# Substitutions at an antibody interface with an AraC/XylS-type helix-turn-helix protein

## The target surface

The antibody covered a patch of helices and connecting loops on an HTH araC/xylS-type domain-containing protein from Adhaeribacter arboris. The patch mixed charged and polar side chains with aliphatic and aromatic ones. All structures and effects described here came from a structural model, and although plausible, they remain unverified predictions.

Target sequence: MRYHSGDQIREACRRLMITNGQMTMTDLAYHTNMPLRTLERQFTERVGVSPKLFARFKRFHQALALMNYPKPATWTDIALTCGYYDQAHFIKEFKTFSNQSPTTYCPSEFLLYNQMVLYRNFISF

Starting antibody Fv: VH: EVQLQQSGPELVKPGASVKMSCKASGYNFTVYDMHWVKQKPGQGLEWIGYIFPFDGDTKYNEKFKGKATLTSDKSSSTAYMELSSLTSEDSAVYYCARDAIMDYWGQGTLVTVSA VL: DIVMTQSPATLSVTPGDRVSLSCRASQSIDDELHWYRQKSHESPRLLIKYANKLESGIPSRFSGSGSGSDFTLSINSVEPEDVGVYYCQNNYGPPPTFGSGTKLEIK

A model of the two together, with the target as the first chain:
Amino acid sequence: MRYHSGDQIREACRRLMITNGQMTMTDLAYHTNMPLRTLERQFTERVGVSPKLFARFKRFHQALALMNYPKPATWTDIALTCGYYDQAHFIKEFKTFSNQSPTTYCPSEFLLYNQMVLYRNFISF
Amino acid sequence: EVQLQQSGPELVKPGASVKMSCKASGYNFTVYDMHWVKQKPGQGLEWIGYIFPFDGDTKYNEKFKGKATLTSDKSSSTAYMELSSLTSEDSAVYYCARDAIMDYWGQGTLVTVSA
Amino acid sequence: DIVMTQSPATLSVTPGDRVSLSCRASQSIDDELHWYRQKSHESPRLLIKYANKLESGIPSRFSGSGSGSDFTLSINSVEPEDVGVYYCQNNYGPPPTFGSGTKLEIK
């Protein structure tokens, strides 16, 4: 039984969006009925980034949303809620995507750019 | 230190139902599928289905639709399987296993259906 | 459903022997093939994922090869603790299916 790559890539993207990137690549491949290697290749061709990078981006954006809440969570709470392994993993990933530590983050400029980039990449689906 | 702790053995009568549990620890329960597998004594392995605890999405092997019902409780990191209308063909060990590649398995729950 | 055929059904060996267990899929499944070992009275344990990737904590005497429809699990020097039933599993398309198993025994 062969998979249908066009519909399956839109489904993969949707699942990563609704889970805020909190889904393993092996489970994502299974849910979309695609071999993992094929999912990685075709997702990159259609979306412009790997499904793993897309998931990391969505996770990071969920973390930004939690940081901007009126009653902000601790870094440990953010890490666990967003699916990071621990606080150290969260801080490392945050620096990777923002080039800033969570304590020095300037949200108005970076958050807007990130939301616009992600929105533009996925609206056309 | 991922652990899947399953509920204890069940002795049940034909026609009854049984609900067993699989309690997860050592990882984020909500972001991994939980799969269920049947093994009749001295026989091979048969996939029952999965649940994705994040949103409760399920998929069943056609052979087990109407027989098995998969649920989960995110707050207790516990997955459940209920087997209904039990017959002697349902006597088996039932395993939970994490993820599509089944990298961690519970110890199994023995179900014995006896008149 | 994809049928997984394992051979031989039983393999009796002497410690130190090199052995190969065969698994054949009824259609191409690329590299979506995993190997498990089940010791007596235990749950299955993942040994090899994606045909040839050794799972963390599994001894290097285990290896996997093959792609498409023909796969092999090899143990280059069998030890007494390797006794058990070995299952291959297709994860290419729903439903996942398992082979009938190969029982490995020590003479």

Numbering is sequential along each chain, and residues without a chain label belong to the target. The heavy chain initially lay over R15, T19, the Q22–T24 loop, T26, D27 and H31. The light chain reached T26, P35 and L36, and both chains met at Y30.

## CDR-H2 and the surrounding loops

When introduced together into the starting antibody, heavy-chain Y32N, F54I and D99G had no appreciable effect on predicted binding. In CDR-H2, the isoleucine packed against I18 and T19, whereas the phenylalanine had covered T19 and Q22. The asparagine in CDR-H1 only grazed T24, and the glycine in CDR-H3 gave up hydrogen bonds to T24 and T26 while removing a negative charge near D27. These losses may have been offset by charge relief and new contacts, including a hydrogen bond from heavy-chain N28 to Q22. The starting design was retained.

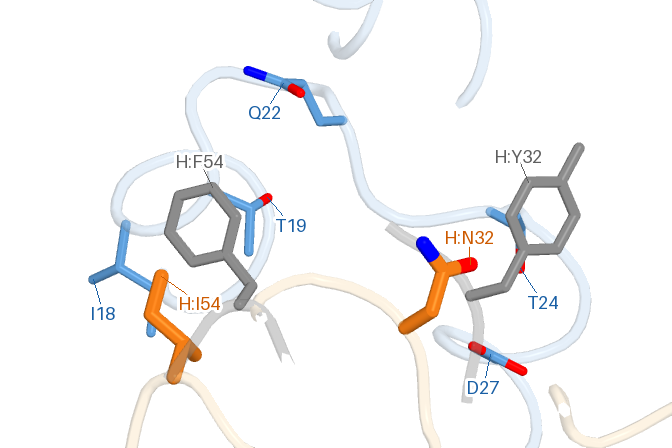
Heavy-chain F54I and Y32N near target I18, T19, Q22, T24 and D27, with old side chains in gray, new ones in orange and target residues in blue. Here and below, any dashes link polar atoms that lie close in one sampled model; the text goes by what most predictions agree on, which may be fewer bonds.

In terms of predicted binding, heavy-chain F54L with light-chain G93L and P94S was an improvement over the starting design. The heavy-chain leucine packed on I18 instead of T19 and Q22. In CDR-L3, two residues that had scarcely reached the target gave way to a leucine against P35 and a serine against Y30. Heavy-chain D55 gained a salt bridge to R15, although some contacts with T26 were lost. Better nonpolar packing may explain the gain, but no single substitution could be credited. All three were carried forward.

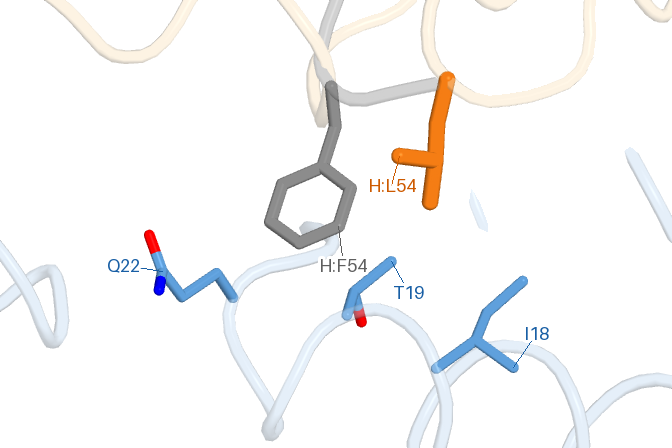
Heavy-chain F54L beside target I18, T19 and Q22.

Heavy-chain F52Q amounted to a large downgrade in modelled binding. The CDR-H2 phenylalanine had rested on T19, M23 and H31, and with glutamine the model could not place the antibody reliably. A flexible, polar amide was probably a poor replacement for a broad nonpolar ring, and the phenylalanine was kept.

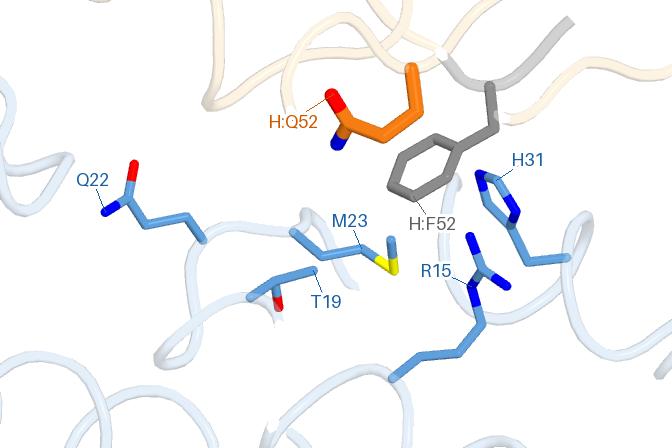
Heavy-chain F52Q among target R15, T19, Q22, M23 and H31.

Introducing heavy-chain Y50K and D55K with light-chain S94W severely impaired predicted binding. No dependable complex emerged, so only the former contacts could be assessed. The lysines replaced a ring packed against Y30 and H31 and an acid paired with R15, while the tryptophan added bulk at a position beside Y30. Lost packing, repulsion or crowding could each have contributed, and the set was discarded.

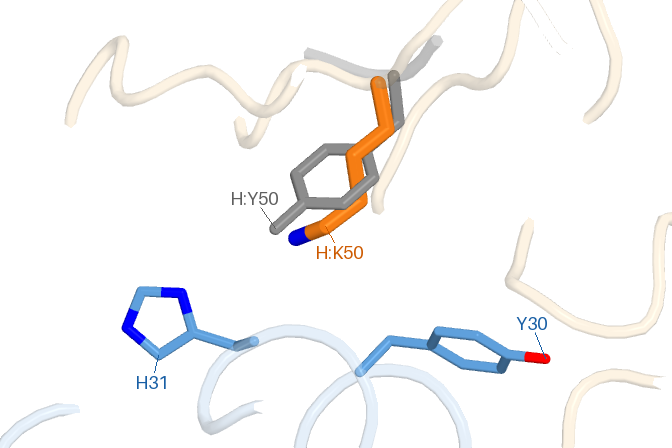
Heavy-chain Y50K beside target Y30 and H31.

## CDR-H1 at D27 and Q22

Heavy-chain D33S was a step forward in computed binding from the best design so far. The aspartate had packed on D27 and H31 and hydrogen-bonded to H31, but it also held a negative charge close to that of D27. Serine gave up the H31 contacts, preserved the backbone hydrogen bond to D27 and added a side-chain one. Exchanging a repelling carboxylate for a small hydrogen-bond donor was the likely benefit. This substitution was carried forward.

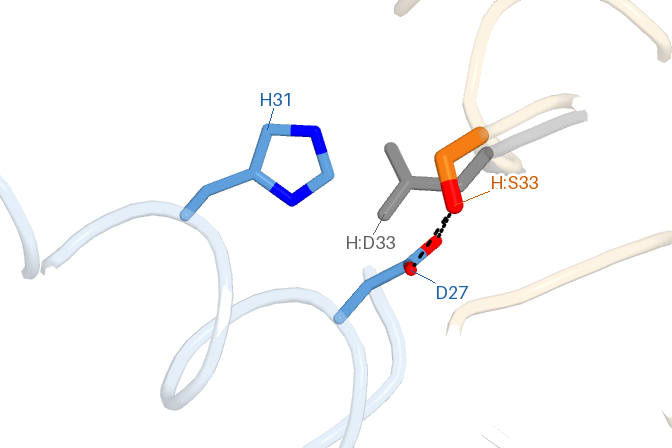
Heavy-chain D33S beside target D27 and H31.

Heavy-chain N28G was a major downgrade in predicted binding and was not kept. The asparagine had hydrogen-bonded to Q22, whereas glycine made no lasting contact. Heavy-chain V31 also lost its packing on T19, and heavy-chain Y50 and F52 lost theirs on H31, which heavy-chain D57 and K59 now contacted. This spread suggested that the antibody had shifted, perhaps because CDR-H1 lost an anchor and became more flexible.

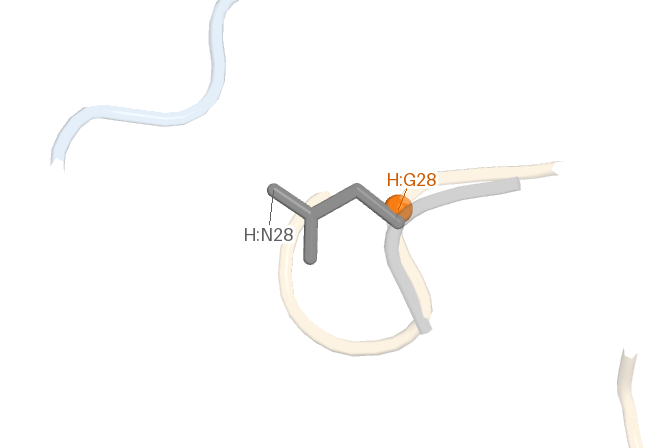
Heavy-chain N28G, with the earlier binder laid onto the new pose and no target residue close enough to be drawn.

## The light-chain loops and the I18 edge

When introduced into this binder, light-chain N91L had essentially no effect on modelled binding. The CDR-L3 asparagine had only brushed T26 and Y30, and leucine packed on Y30. Heavy-chain Y50 gained a hydrogen bond to H31, while light-chain E32 lost its packing on L36. The changes apparently balanced, and the asparagine stayed.

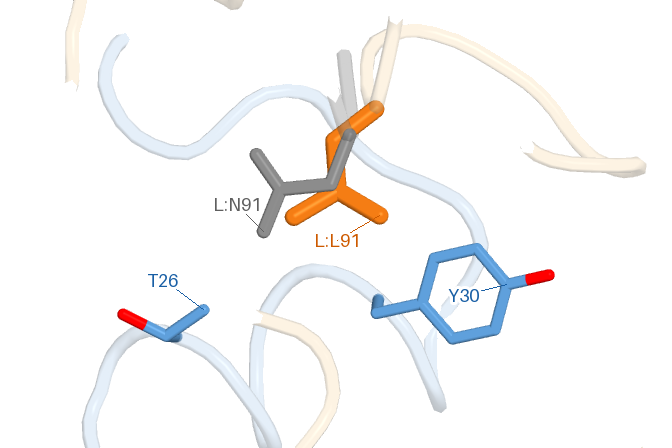
Light-chain N91L near target T26 and Y30.

For predicted binding, light-chain N52S was neither a gain nor a loss relative to the best design so far. Neither side chain at this CDR-L2 position made a persistent target contact, so the exchange of small polar residues probably had little to alter. It was not adopted.

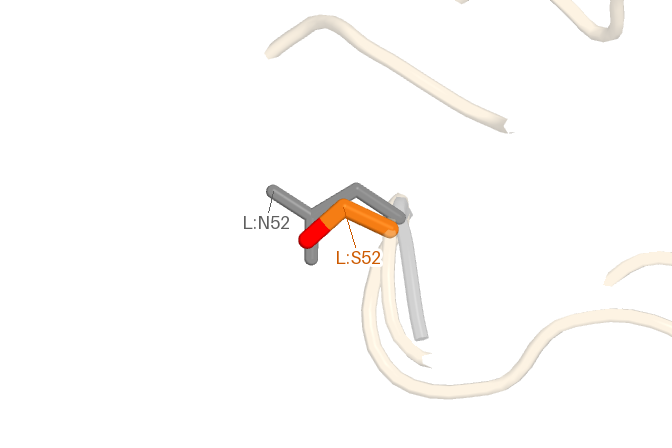
Light-chain N52S, with no target residue close enough to be drawn.

Heavy-chain L54T represented a downgrade in computed binding. Threonine still packed on I18, but heavy-chain D99 lost its packing on T24, as did light-chain E32 on L36. The shorter, partly polar side chain may have matched I18 less well, though this did not account for the distant losses. Leucine was retained.

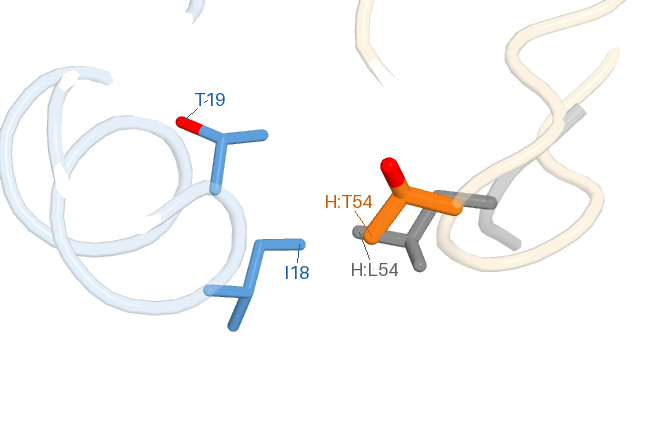
Heavy-chain L54T beside target I18 and T19.

Introducing light-chain Y92I left predicted binding about the same. Both side chains packed on P35, suggesting that this CDR-L3 contact did not require an aromatic ring. Light-chain S94 lost its hydrogen bond and packing with Y30, while light-chain N91 gained packing there. The best design so far was unchanged.

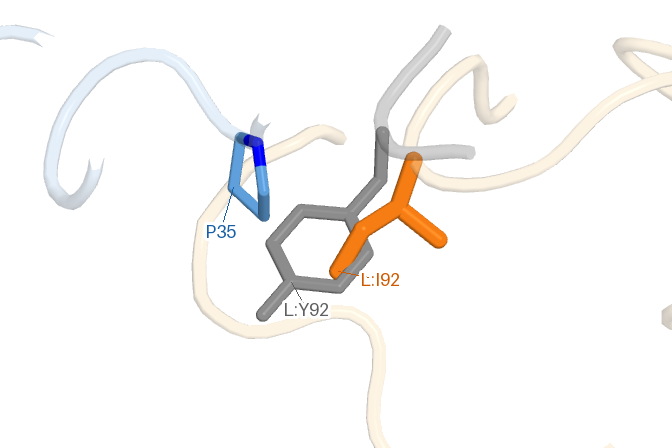
Light-chain Y92I beside target P35.

## The helical surface from R15 to R37

In terms of modelled binding, heavy-chain D55S and D99S with light-chain S94D was a long step backward. The model found no trustworthy arrangement of the complex. The serines replaced one aspartate paired with R15 and another that hydrogen-bonded to T24 despite lying near D27. The new aspartate put a charge where serine had packed on and hydrogen-bonded to Y30. Their separate effects were unresolved, and none was kept.

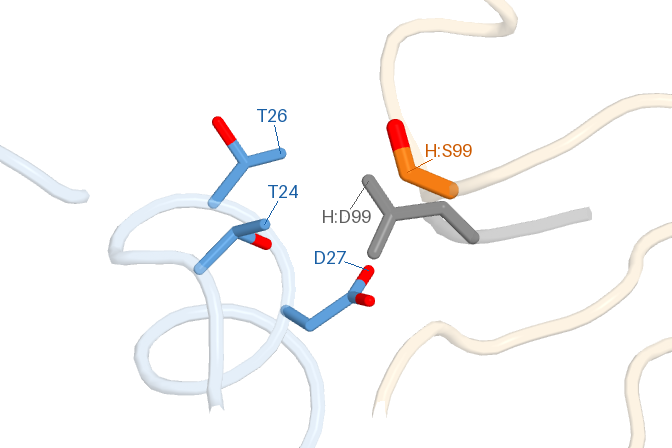
Heavy-chain D99S near target T24, T26 and D27.

Heavy-chain L54Y was a substantial downgrade in predicted binding. Locally, tyrosine did more than leucine, packing on both I18 and T19 and hydrogen-bonding to the I18 backbone. However, heavy-chain V31 lost its packing on T19, and heavy-chain Y50 and F52 lost theirs on H31, as they had with heavy-chain N28G. Accommodating the long phenolic side chain may have displaced these central contacts, and leucine again stayed.

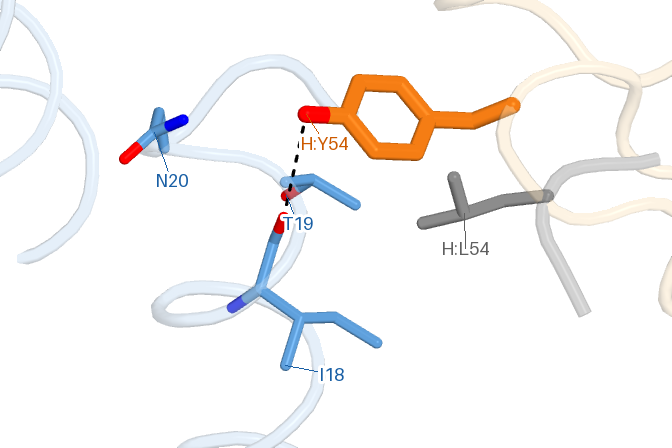
Heavy-chain L54Y beside target I18, T19 and N20.

When introduced together, heavy-chain S33K and F52D and light-chain E32R greatly impaired computed binding, leaving no credible pose. Lysine could in principle pair with D27, but it was much longer than the serine bonded there. Aspartate removed the ring lying on T19, M23 and H31, and arginine replaced a CDR-L1 glutamate that hydrogen-bonded to the L36 backbone. The result for heavy-chain F52Q made the missing ring a plausible contributor. The set was rejected.

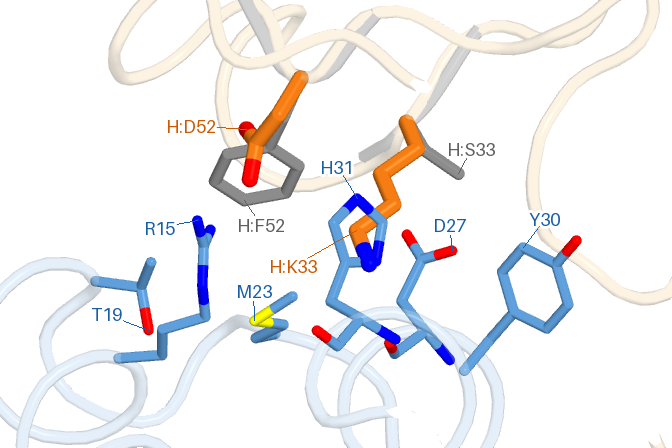
Heavy-chain F52D and S33K, laid onto the earlier design's pose, with target R15, T19, M23, D27, Y30 and H31.

For predicted binding, heavy-chain F52L and A100I with light-chain D30M fell far behind the best design so far and was set aside. The binding pose was again uncertain. Leucine kept heavy-chain position 52 nonpolar but lacked the flat ring. Isoleucine may have crowded the CDR-H3 site where alanine packed on T26 and Y30 and made a backbone hydrogen bond to D27. Methionine removed a CDR-L1 acid that had rested against R37.

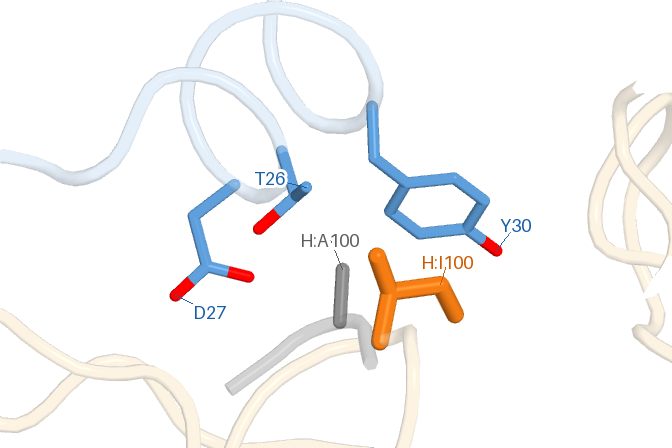
Heavy-chain A100I near target T26, D27 and Y30.

Heavy-chain Y32D, Y50V and I101V together made a marked downgrade in modelled binding. The aspartate traded packing on T24 for a like charge near D27. Valine at position 50 still touched Y30 but no longer H31, while valine at position 101 packed on T26, which isoleucine had only skimmed. The salt bridge from heavy-chain D57 to R15 also disappeared. Repulsion and reduced packing may have outweighed the gains, and the set was dropped.

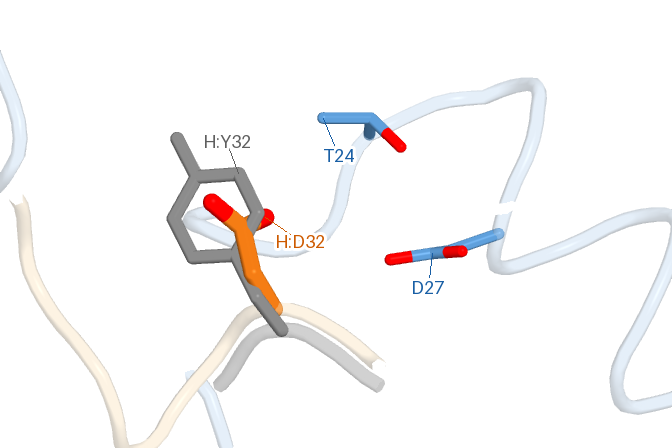
Heavy-chain Y32D near target T24 and D27.

Introducing heavy-chain D57K and I101F with light-chain S94G sharply impaired predicted binding. The lysine turned a salt bridge with R15 into a close pairing of positive charges. Phenylalanine packed on T26, and glycine replaced the serine's side-chain contacts with Y30 by a backbone hydrogen bond. Heavy-chain W47 also lost its packing on Y30. The charge reversal was a likely cause, although it was not tested alone, and the set was not retained.

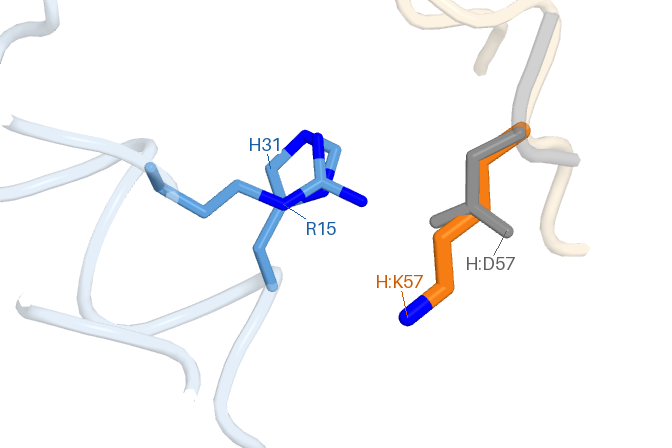
Heavy-chain D57K near target R15 and H31.

## The interface as a whole

The best design overall carried heavy-chain D33S and F54L and light-chain G93L and P94S. It was predicted to bind far better than the starting antibody, with moderate confidence in the modelled interface.

Final antibody Fv: VH: EVQLQQSGPELVKPGASVKMSCKASGYNFTVYSMHWVKQKPGQGLEWIGYIFPLDGDTKYNEKFKGKATLTSDKSSSTAYMELSSLTSEDSAVYYCARDAIMDYWGQGTLVTVSA VL: DIVMTQSPATLSVTPGDRVSLSCRASQSIDDELHWYRQKSHESPRLLIKYANKLESGIPSRFSGSGSGSDFTLSINSVEPEDVGVYYCQNNYLSPPTFGSGTKLEIK

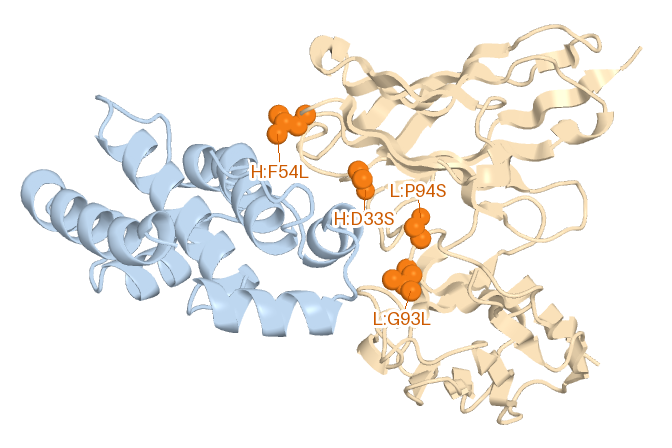
The whole final complex, with the target in pale blue, the binder in pale orange and side chains that differ from the start as orange spheres.

The predictions favored a small, neutral hydrogen-bond donor at heavy-chain position 33 facing D27, phenylalanine at position 52 over T19, M23 and H31, and asparagine at position 28 beside Q22. Against I18, they preferred leucine at heavy-chain position 54 to threonine or tyrosine.

With less certainty, because the evidence came from combined substitutions, they favored acids at heavy-chain positions 55 and 57 near R15, and light-chain L93 against P35. Around Y30, they supported keeping heavy-chain Y50 and the small heavy-chain A100 and light-chain S94. Light-chain positions 52, 91 and 92 tolerated the replacements tried. Overall, the predictions argued against added negative charge near D27, positive charge near R15, and extra peripheral contacts gained at the expense of aromatic packing on H31.